The target was the flagellar assembly factor FliW from Microbacteriaceae, possibly just one domain of it: MNLTFIAPPPGFDPHTVFDLTTVEGAAGLYTLEDVDGADLRLFLVAPQLFVPDYSPELTTEHFAPLGAADASDVDVFVVASIEDGAPVVNLLAPILVNPSTLSATQVILDEKDWPLRAELIRPAA

The starting binder was an antibody Fv: VH: EVQLQQSGPELVKPGASVKMSCKASGYTLDNDETHWVKQKPGQGLEWIGYIYPGKGIIKYNEKFKGKATLTSDKSSSTAYMELSSLASEDSAVYYCARQYGIFGIDYWGQGTLVTVSA VL: NIMMTQSPSSLAVSAGEKVTMSCKSSQSLKSEEFGLNFLAWYQQKPGQSPKLLIYWAKTRDSGVPDRFTGSGSGTDFTLTISSVQAEDLAVYYCHQTISGPTFGGGTKLEIK

Here is the predicted structure of the unmutated complex.
Amino acid sequence: MNLTFIAPPPGFDPHTVFDLTTVEGAAGLYTLEDVDGADLRLFLVAPQLFVPDYSPELTTEHFAPLGAADASDVDVFVVASIEDGAPVVNLLAPILVNPSTLSATQVILDEKDWPLRAELIRPAA
Amino acid sequence: EVQLQQSGPELVKPGASVKMSCKASGYTLDNDETHWVKQKPGQGLEWIGYIYPGKGIIKYNEKFKGKATLTSDKSSSTAYMELSSLASEDSAVYYCARQYGIFGIDYWGQGTLVTVSA
Amino acid sequence: NIMMTQSPSSLAVSAGEKVTMSCKSSQSLKSEEFGLNFLAWYQQKPGQSPKLLIYWAKTRDSGVPDRFTGSGSGTDFTLTISSVQAEDLAVYYCHQTISGPTFGGGTKLEIK
């Protein structure tokens, strides 16, 4: 999926065009790669699969710039990295994607209770 | 509670087909991969394939293409595997299992015993 | 496809002893640049379905005793049981999910 960010993600200036690709054998894990070969790559997790209690309240200011009419029109991803052999995710600054317009943005949630670093734990049944 | 309940044992003749079921509860079948695994008596585990209904994806181990057919039914939360042209080497326990994304396979059904007898 | 080789194929030990079993893959199971090892260990007790013990090579699943330790990275992985208990009688399988999921041949652990 080729995405255009409405502004460069923090740390990736001036790059706005990225390919979002699934990782084979790891459903819910994605790569986000710069299309111009600048060797910029992020790993994203779909939090609805792995953090079932993560339901950030998105505002019109978050999703309207993506051409979305309400929050249900955007997909939410979180940036993942590896610490001590296990993934940690940034729940404070999700990446929003409108799959209809192929536009994306990273937002910082105003509130405070979402952690910048959250360990992924396999949910109990 | 996540559970995978498989259909009962099958005694079948060579050349026949069998269709077994795997009923999922405690989660939405469409959101995860359902894998199928063969285990012959006293032997190891052999991956057959998976179905990811929410993405419309089905993948097979090359060895099982033409032998196994994977389907699902959202309304009943049930995955199915059909085995065709059964032969004695198809006698095994067949498991369904949920792969929960990057965590891997976390829950297994109890297995369906298939016995092919002349 | 990624071949998974386990050794030994079987072993027998007395309760309280330490055991180590090996799993080797034909290709790296460590995701490129992300650095996560897509390697899991399963325990299958006689007459039972497999049970998840360890995922991501080293992370114990909830309820798995501390005596079970996963280690290794890339192509070489180890499962260690520090003090074997009678209930550890099982076949242990490694499993990769990075490309066309495959299982190792298993290591059968018997308690004398």
């Amino acid at each position: 999926m080729n995405l255009t960010f409405i502004a460069p993600p923090p740390g990736f200036d001036p790059h706005t065009v990225f390919d979002l690709t699934t990782v084979e054998g790891a459903a819910g894990l994605y790569t986000l790669e710069d299309v111009d070969g600048a060797d910029l790559r992020l790993f994203l997790v779909a939090p609805q699969l792995f953090v079932p209690d993560y339901s950030p309240e998105l505002t019109t200011e978050h999703f309207a710039p993506l051409g979305a009419a309400d929050a249900s029109d955007v997909d939410v991803f979180v940036v993942a990295s590896i610490e001590d052999g296990a993934p940690v995710v940034n729940l404070l600054a999700p990446i929003l994607v409108n799959p209809s317009t192929l536009s994306a943005t990273q937002v910082i949630l105003d509130e405070k209770d979402w952690p910048l670093r959250a360990e992924l734990i396999r949910p109990a049944a | 509670e996540v559970q995978l309940q498989q259909s009962g044992p099958e005694l079948v003749k060579p050349g026949a087909s069998v269709k077994m079921s795997c009923k999922a509860s405690g989660y939405t079948l469409d959101n995860d991969e359902t894998h199928w695994v063969k285990q012959k008596p006293g032997q190891g585990l052999e991956w057959i394939g998976y179905i990811y209904p929410g993405k419309g994806i089905i993948k097979y181990n090359e060895k099982f293409k033409g032998k196994a057919t994977l389907t699902s039914d959202k309304s009943s939360s049930t995955a199915y595997m059909e085995l065709s042209s059964l032969a004695s080497e198809d006698s095994a326990v067949y498991y369904c299992a949920r792969q929960y994304g990057i965590f891997g396979i976390d829950y297994w059904g109890q297995g369906t015993l298939v016995t092919v007898s002349a | 496809n990624i071949m998974m080789t386990q050794s030994p194929s079987s072993l027998a030990v007395s309760a309280g002893e330490k055991v180590t079993m090996s799993c080797k893959s034909s290709q790296s199971l460590k995701s490129e640049e992300f650095g996560l090892n897509f390697l899991a260990w399963y325990q299958q007790k006689p007459g039972q379905s497999p049970k998840l013990l360890i995922y991501w090579a080293k992370t114990r699943d909830s309820g798995v005793p501390d005596r079970f330790t996963g280690s290794g990275s890339g192509t070489d992985f180890t499962l260690t049981i520090s003090s074997v208990q009678a209930e550890d009688l099982a076949v242990y399988y490694c499993h990769q999910t990075i490309s066309g999921p495959t299982f190792g041949g298993g290591t059968k652990l018997e308690i004398k």

The site on FliW combined a loop from V23 to G28, hydrophobic residues including L29, F43, F50, I82 and P87, the charged R41, and a tail from L120 to A125. The antibody's heavy chain (HC) and light chain (LC) are each numbered sequentially. All structures and binding outcomes here were computed, not measured.

The first mutant changed HC D to F at position 106 and LC F to M at 34. D106 had formed a salt bridge with target R122, while F34 lay against target L29, F43, A80, S81 and I82. The predicted call was reduced binding. The complex could not be modelled reliably, and either lost side chain could have been responsible.

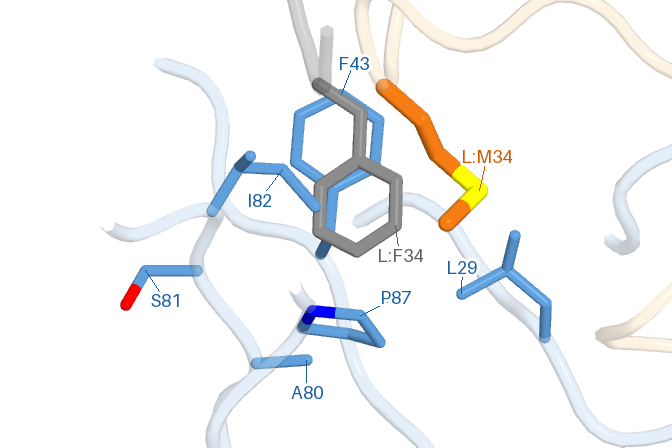
LC F to M at 34 beside target L29, F43 and I82, with the old side chain gray, the new one orange and target residues blue. Only one of the repeated predictions is pictured each time, with dashes for its possible hydrogen bonds; the discussion ignores those that don't recur across predictions.

Next came LC E to Y at position 33, where the glutamate had touched target F43 and paired with R41. Predicted binding was down. No dependable pose emerged, perhaps because nothing replaced the charge pairing or because the ring was too bulky.

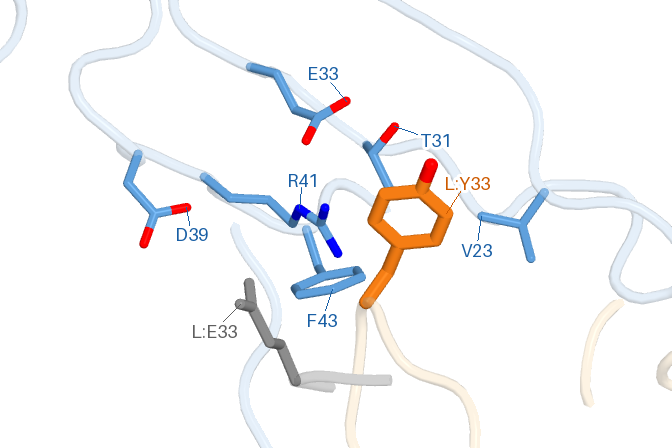
LC E to Y at 33, laid onto the earlier pose, near target D39, R41 and F43.

HC Y to H at 52 was combined with HC K to S at 59. Y52 had grazed target A27, and K59 had a salt bridge to target E24. The mutant was modelled as equivalent to the working design, still the starting antibody, and was set aside. Neither new residue kept steady contact, suggesting that this salt bridge was dispensable.

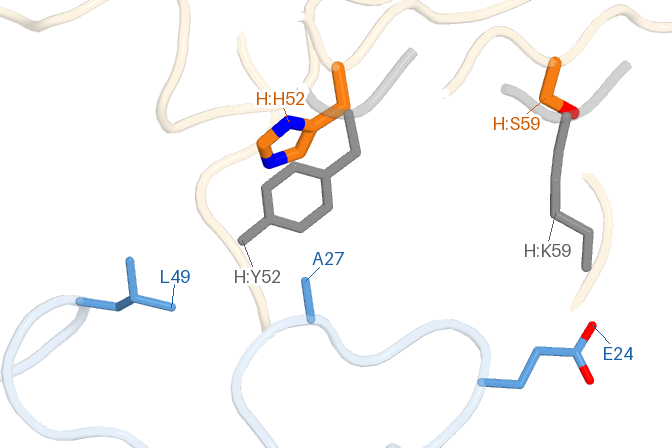
HC K to S at 59 and Y to H at 52, with target E24 and A27.

In the LC, W became L at 56 and T became Y at 59. The tryptophan had rested on target A86 and P87, and the threonine had brushed A86. Predicted affinity was compromised. With no trustworthy pose, the two effects could not be separated.

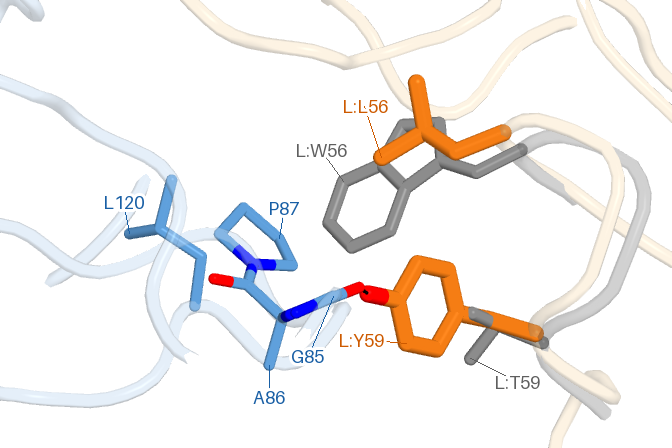
LC W to L at 56 and T to Y at 59, near target A86 and P87.

LC W to M at 56 altered that same contact with target A86 and P87 on its own. The prediction was weaker binding, again without a reliable pose. A broad aromatic face suits proline, and neither leucine nor methionine offers one, which may explain both results.

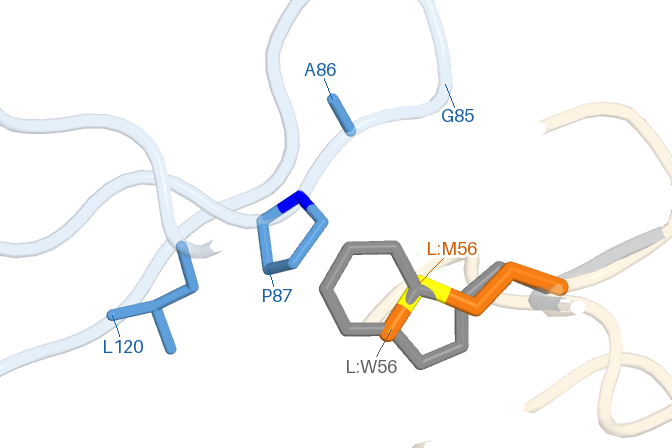
LC W to M at 56, near target A86 and P87.

Another mutant paired HC F to Q at 103 with LC I to R at 98. F103 had nestled against target F50, L120, I121 and R122, while I98 skimmed target E24 and G25. Computed binding fell, and the placement was uncertain. Polar glutamine seems a poor match for that largely greasy patch, though the arginine may have contributed.

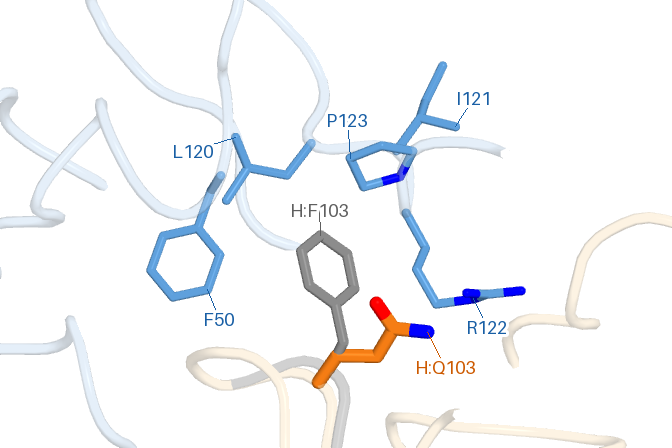
HC F to Q at 103, laid onto the earlier pose, among target F50, L120, I121 and R122.

HC Y to V at 52 came with LC P in place of F at 34, altering a light touch on target A27 and the hydrophobic contact around target F43 and I82. The model gave a compromised binder with no convincing pose. Proline covers less surface and restricts the backbone, but the valine's share was unknown.

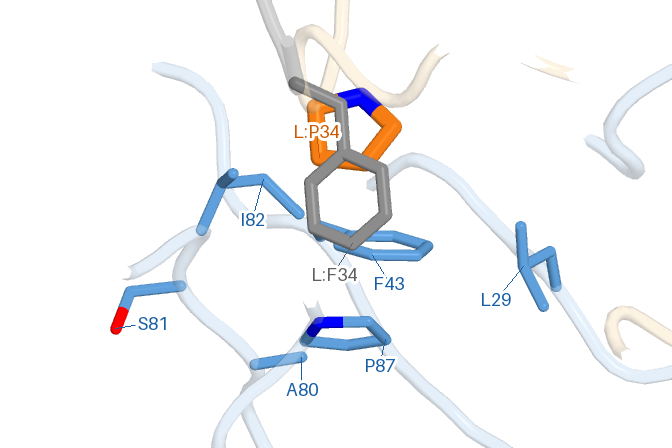
LC F to P at 34, facing target L29, F43 and I82.

HC I to F at 102 changed a CDR-H3 residue that had touched target A26 and F50. Predicted affinity improved, making this the working design. The phenylalanine kept both contacts, reached target G28, L29, V45 and P87, and formed a backbone hydrogen bond with A27. It probably filled hydrophobic space that isoleucine had left open.

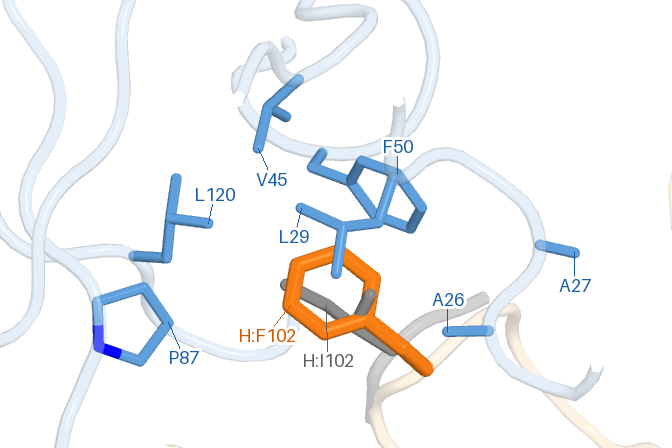
HC I to F at 102, among target A26, L29, V45, F50 and P87.

HC G to A at 104 involved a residue with no steady target contact. The predicted call was enhanced binding, and the edit was kept. Alanine made no steady contact either, so contacts did not explain the gain; it may have stiffened CDR-H3.

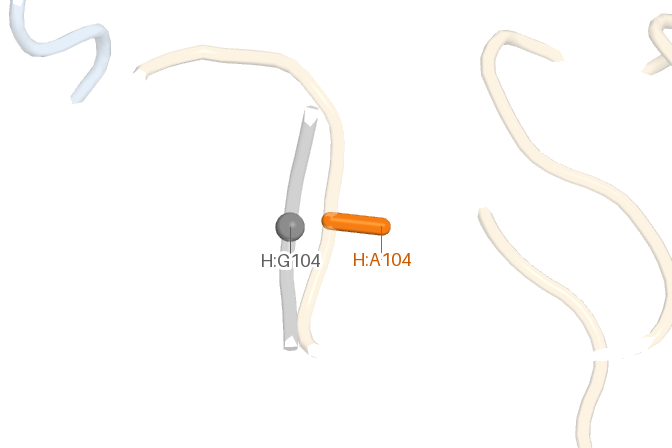
HC G to A at 104, with no target residue close enough to draw.

Two conservative LC edits followed, D to E at 61 and T to S at 97. D61 had paired with target R122, and T97 had grazed target G25. Predicted binding was sharply down. Both contacts survived, while HC K59 lost its bridge to target E24. Since that bridge had seemed dispensable, the large drop had no clear explanation.

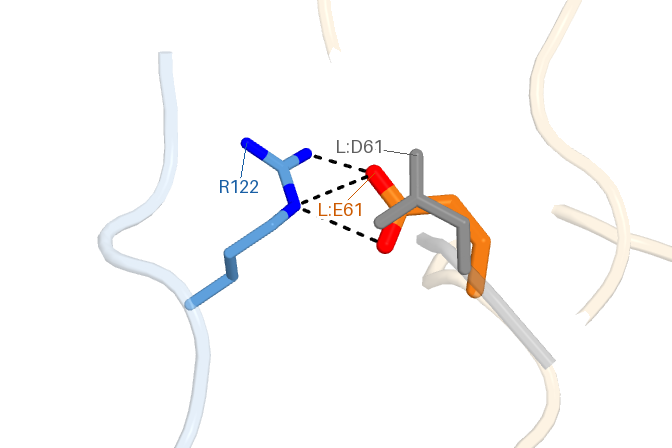
LC D to E at 61, beside target R122.

In the HC, E became Y at 33 and I became H at 57. E33 had only brushed target A27, and I57 had no regular partner. The mutant was predicted to be an improved binder and became the working design. Y33 lay along target G25, A26 and A27, hydrogen bonding to their backbone, which small side chains leave accessible. H57 made no steady contact, so tyrosine was the likelier contributor, though it was never tested alone.

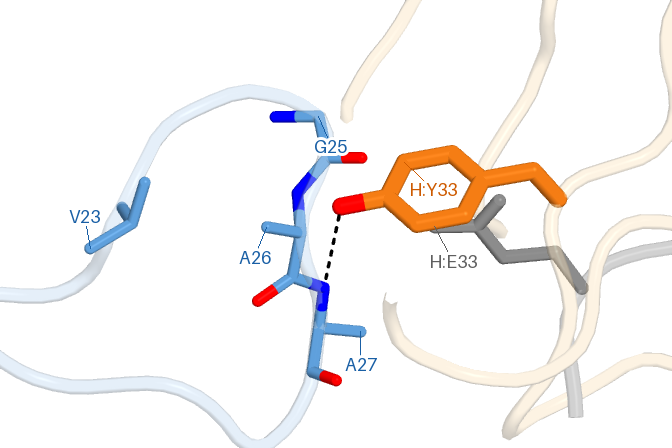
HC E to Y at 33, along target G25, A26 and A27.

LC E to D at 32 was paired with LC E to G at 33. E32 had skimmed target R41 and F43, while E33 touched both and held the salt bridge to R41. Computed affinity improved, and both edits were carried forward. D32 took over the bridge as G33 made only faint contact. Moving the charge may have preserved a pairing that the earlier tyrosine had simply removed.

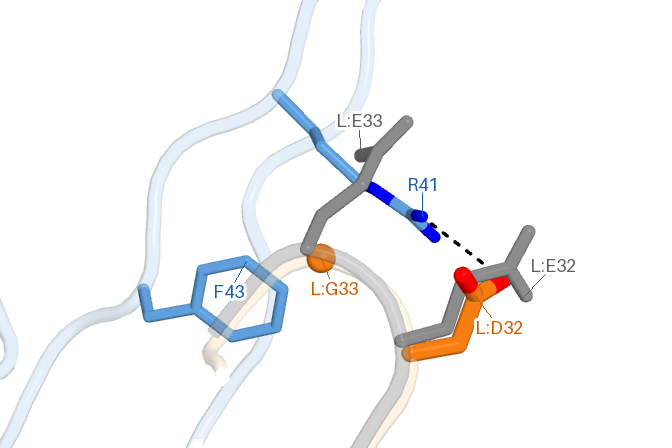
LC E to G at 33 and E to D at 32, with target R41 and F43.

Three edits came together: HC D to Q at 32, HC Q to L at 99 and LC P to G at 101. Only Q99 had a steady contact, a hydrogen bond to the backbone of target G25. The prediction was stronger binding, and all three stayed. The new residues made faint contact at most. However, HC Y50 gained a hydrogen bond to target E24 and HC G101 one to the A27 backbone, while HC Y33 lost its bonds to A26 and A27. The benefit may have come from resettled loops.

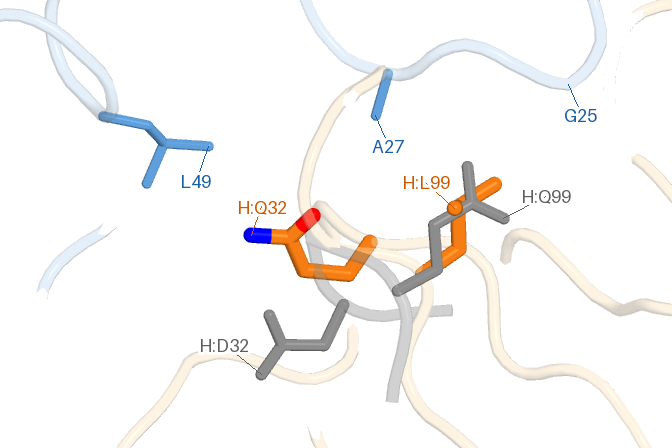
HC Q to L at 99 and D to Q at 32, near target G25, A27 and L49.

HC Y to W at 52 and LC F to Y at 34 enlarged two aromatics, the first resting on target A27 and the second on the patch around target F43. Predicted binding dropped steeply. W52 still touched A27, and Y34 kept its contacts except target S81. A hydroxyl might be costly in such hydrophobic surroundings, but the tryptophan could also have been at fault.

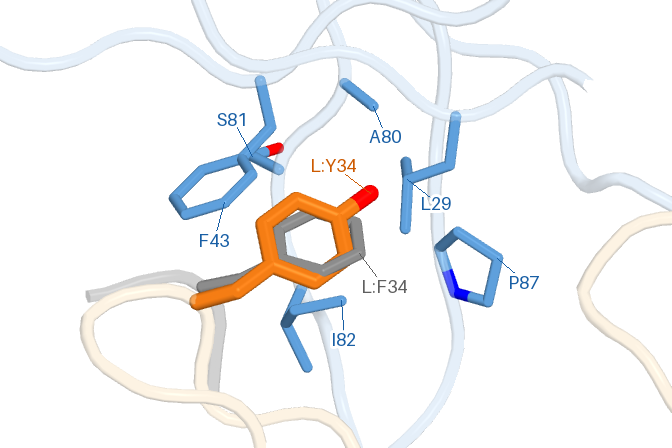
LC F to Y at 34, facing target L29, F43, A80 and I82.

HC G to D at 101 came with LC L to I at 36. G101 had bonded backbone to backbone with target A27, and L36 had touched target I82. The mutant was modelled as a severely compromised binder. D101 met target A26 and F50 and bonded to the A27 and G28 backbone, while I36 added target P87. Meanwhile, HC Y50 lost target E24 and G25, and HC F102 lost P87. Burying a charge near F50 may have cost more than the new contacts returned, though neither edit was isolated.

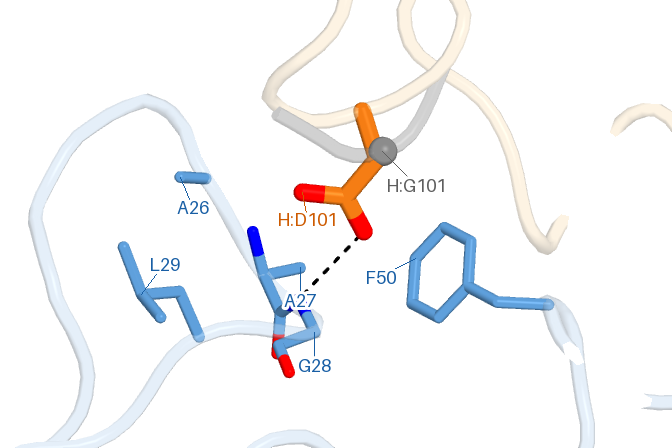
HC G to D at 101, near target A26, A27, G28 and F50.

HC H to L at 57 and HC K to Y at 59 replaced residues that had grazed target T22 and E24, respectively. Predicted affinity was unaltered, and the working design stood. Neither replacement made steady contact, consistent with peripheral positions.

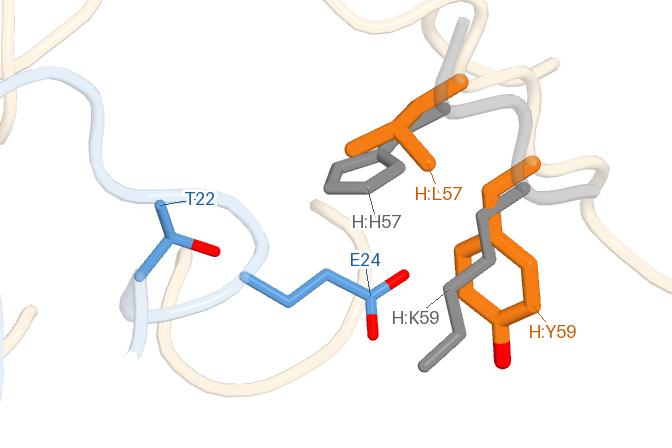
HC H to L at 57 and K to Y at 59, near target T22 and E24.

HC Y to K at 52 removed a ring that had rested on target A27. The predicted call was no real change, and the edit was not kept. Lysine only brushed A27, and HC N31 picked up target L49, so the ring appeared inessential.

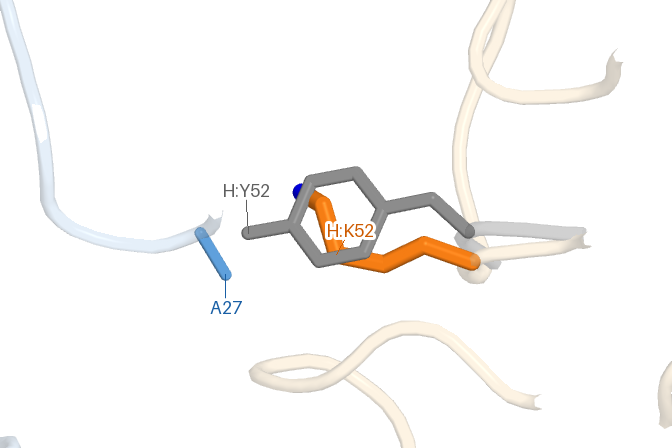
HC Y to K at 52, beside target A27.

The best design overall carried HC Q32, Y33, H57, L99, F102 and A104 with LC D32, G33 and G101. It had a confidently modelled interface and was predicted to bind far better than the start: VH: EVQLQQSGPELVKPGASVKMSCKASGYTLDNQYTHWVKQKPGQGLEWIGYIYPGKGHIKYNEKFKGKATLTSDKSSSTAYMELSSLASEDSAVYYCARLYGFFAIDYWGQGTLVTVSA VL: NIMMTQSPSSLAVSAGEKVTMSCKSSQSLKSDGFGLNFLAWYQQKPGQSPKLLIYWAKTRDSGVPDRFTGSGSGTDFTLTISSVQAEDLAVYYCHQTISGGTFGGGTKLEIK

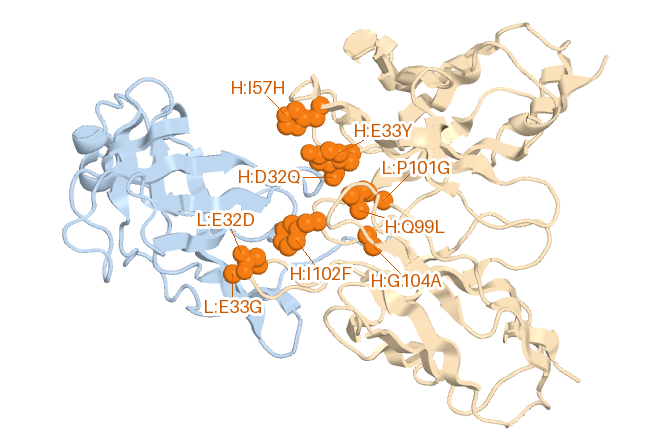
The whole final complex, with the target pale blue, the binder pale orange and side chains that differ from the start as orange spheres.

Against FliW, the predictions favored aromatics on the hydrophobic surfaces. The clearest cases, each tested singly, were HC F102 reaching target L29, V45 and F50, and LC W56 on target P87. HC F103 by the target's tail and LC F34 by target F43 also looked worth keeping, though they were only changed in pairs.

Along the target's E24 to A27 loop, the favored arrangement was hydrogen bonding from HC Y33, Y50 and G101, with alanine nearby at HC 104. Aspartates at HC 106 and LC 61 paired with target R122. LC D32 faced target R41, though the final model showed a backbone hydrogen bond there rather than a salt bridge.

HC 52, 57 and 59 tolerated some substitutions. The predictions argued against trading the central aromatics for aliphatic or polar residues, placing charge at HC 101, or assuming that conservative swaps and extra contacts are harmless.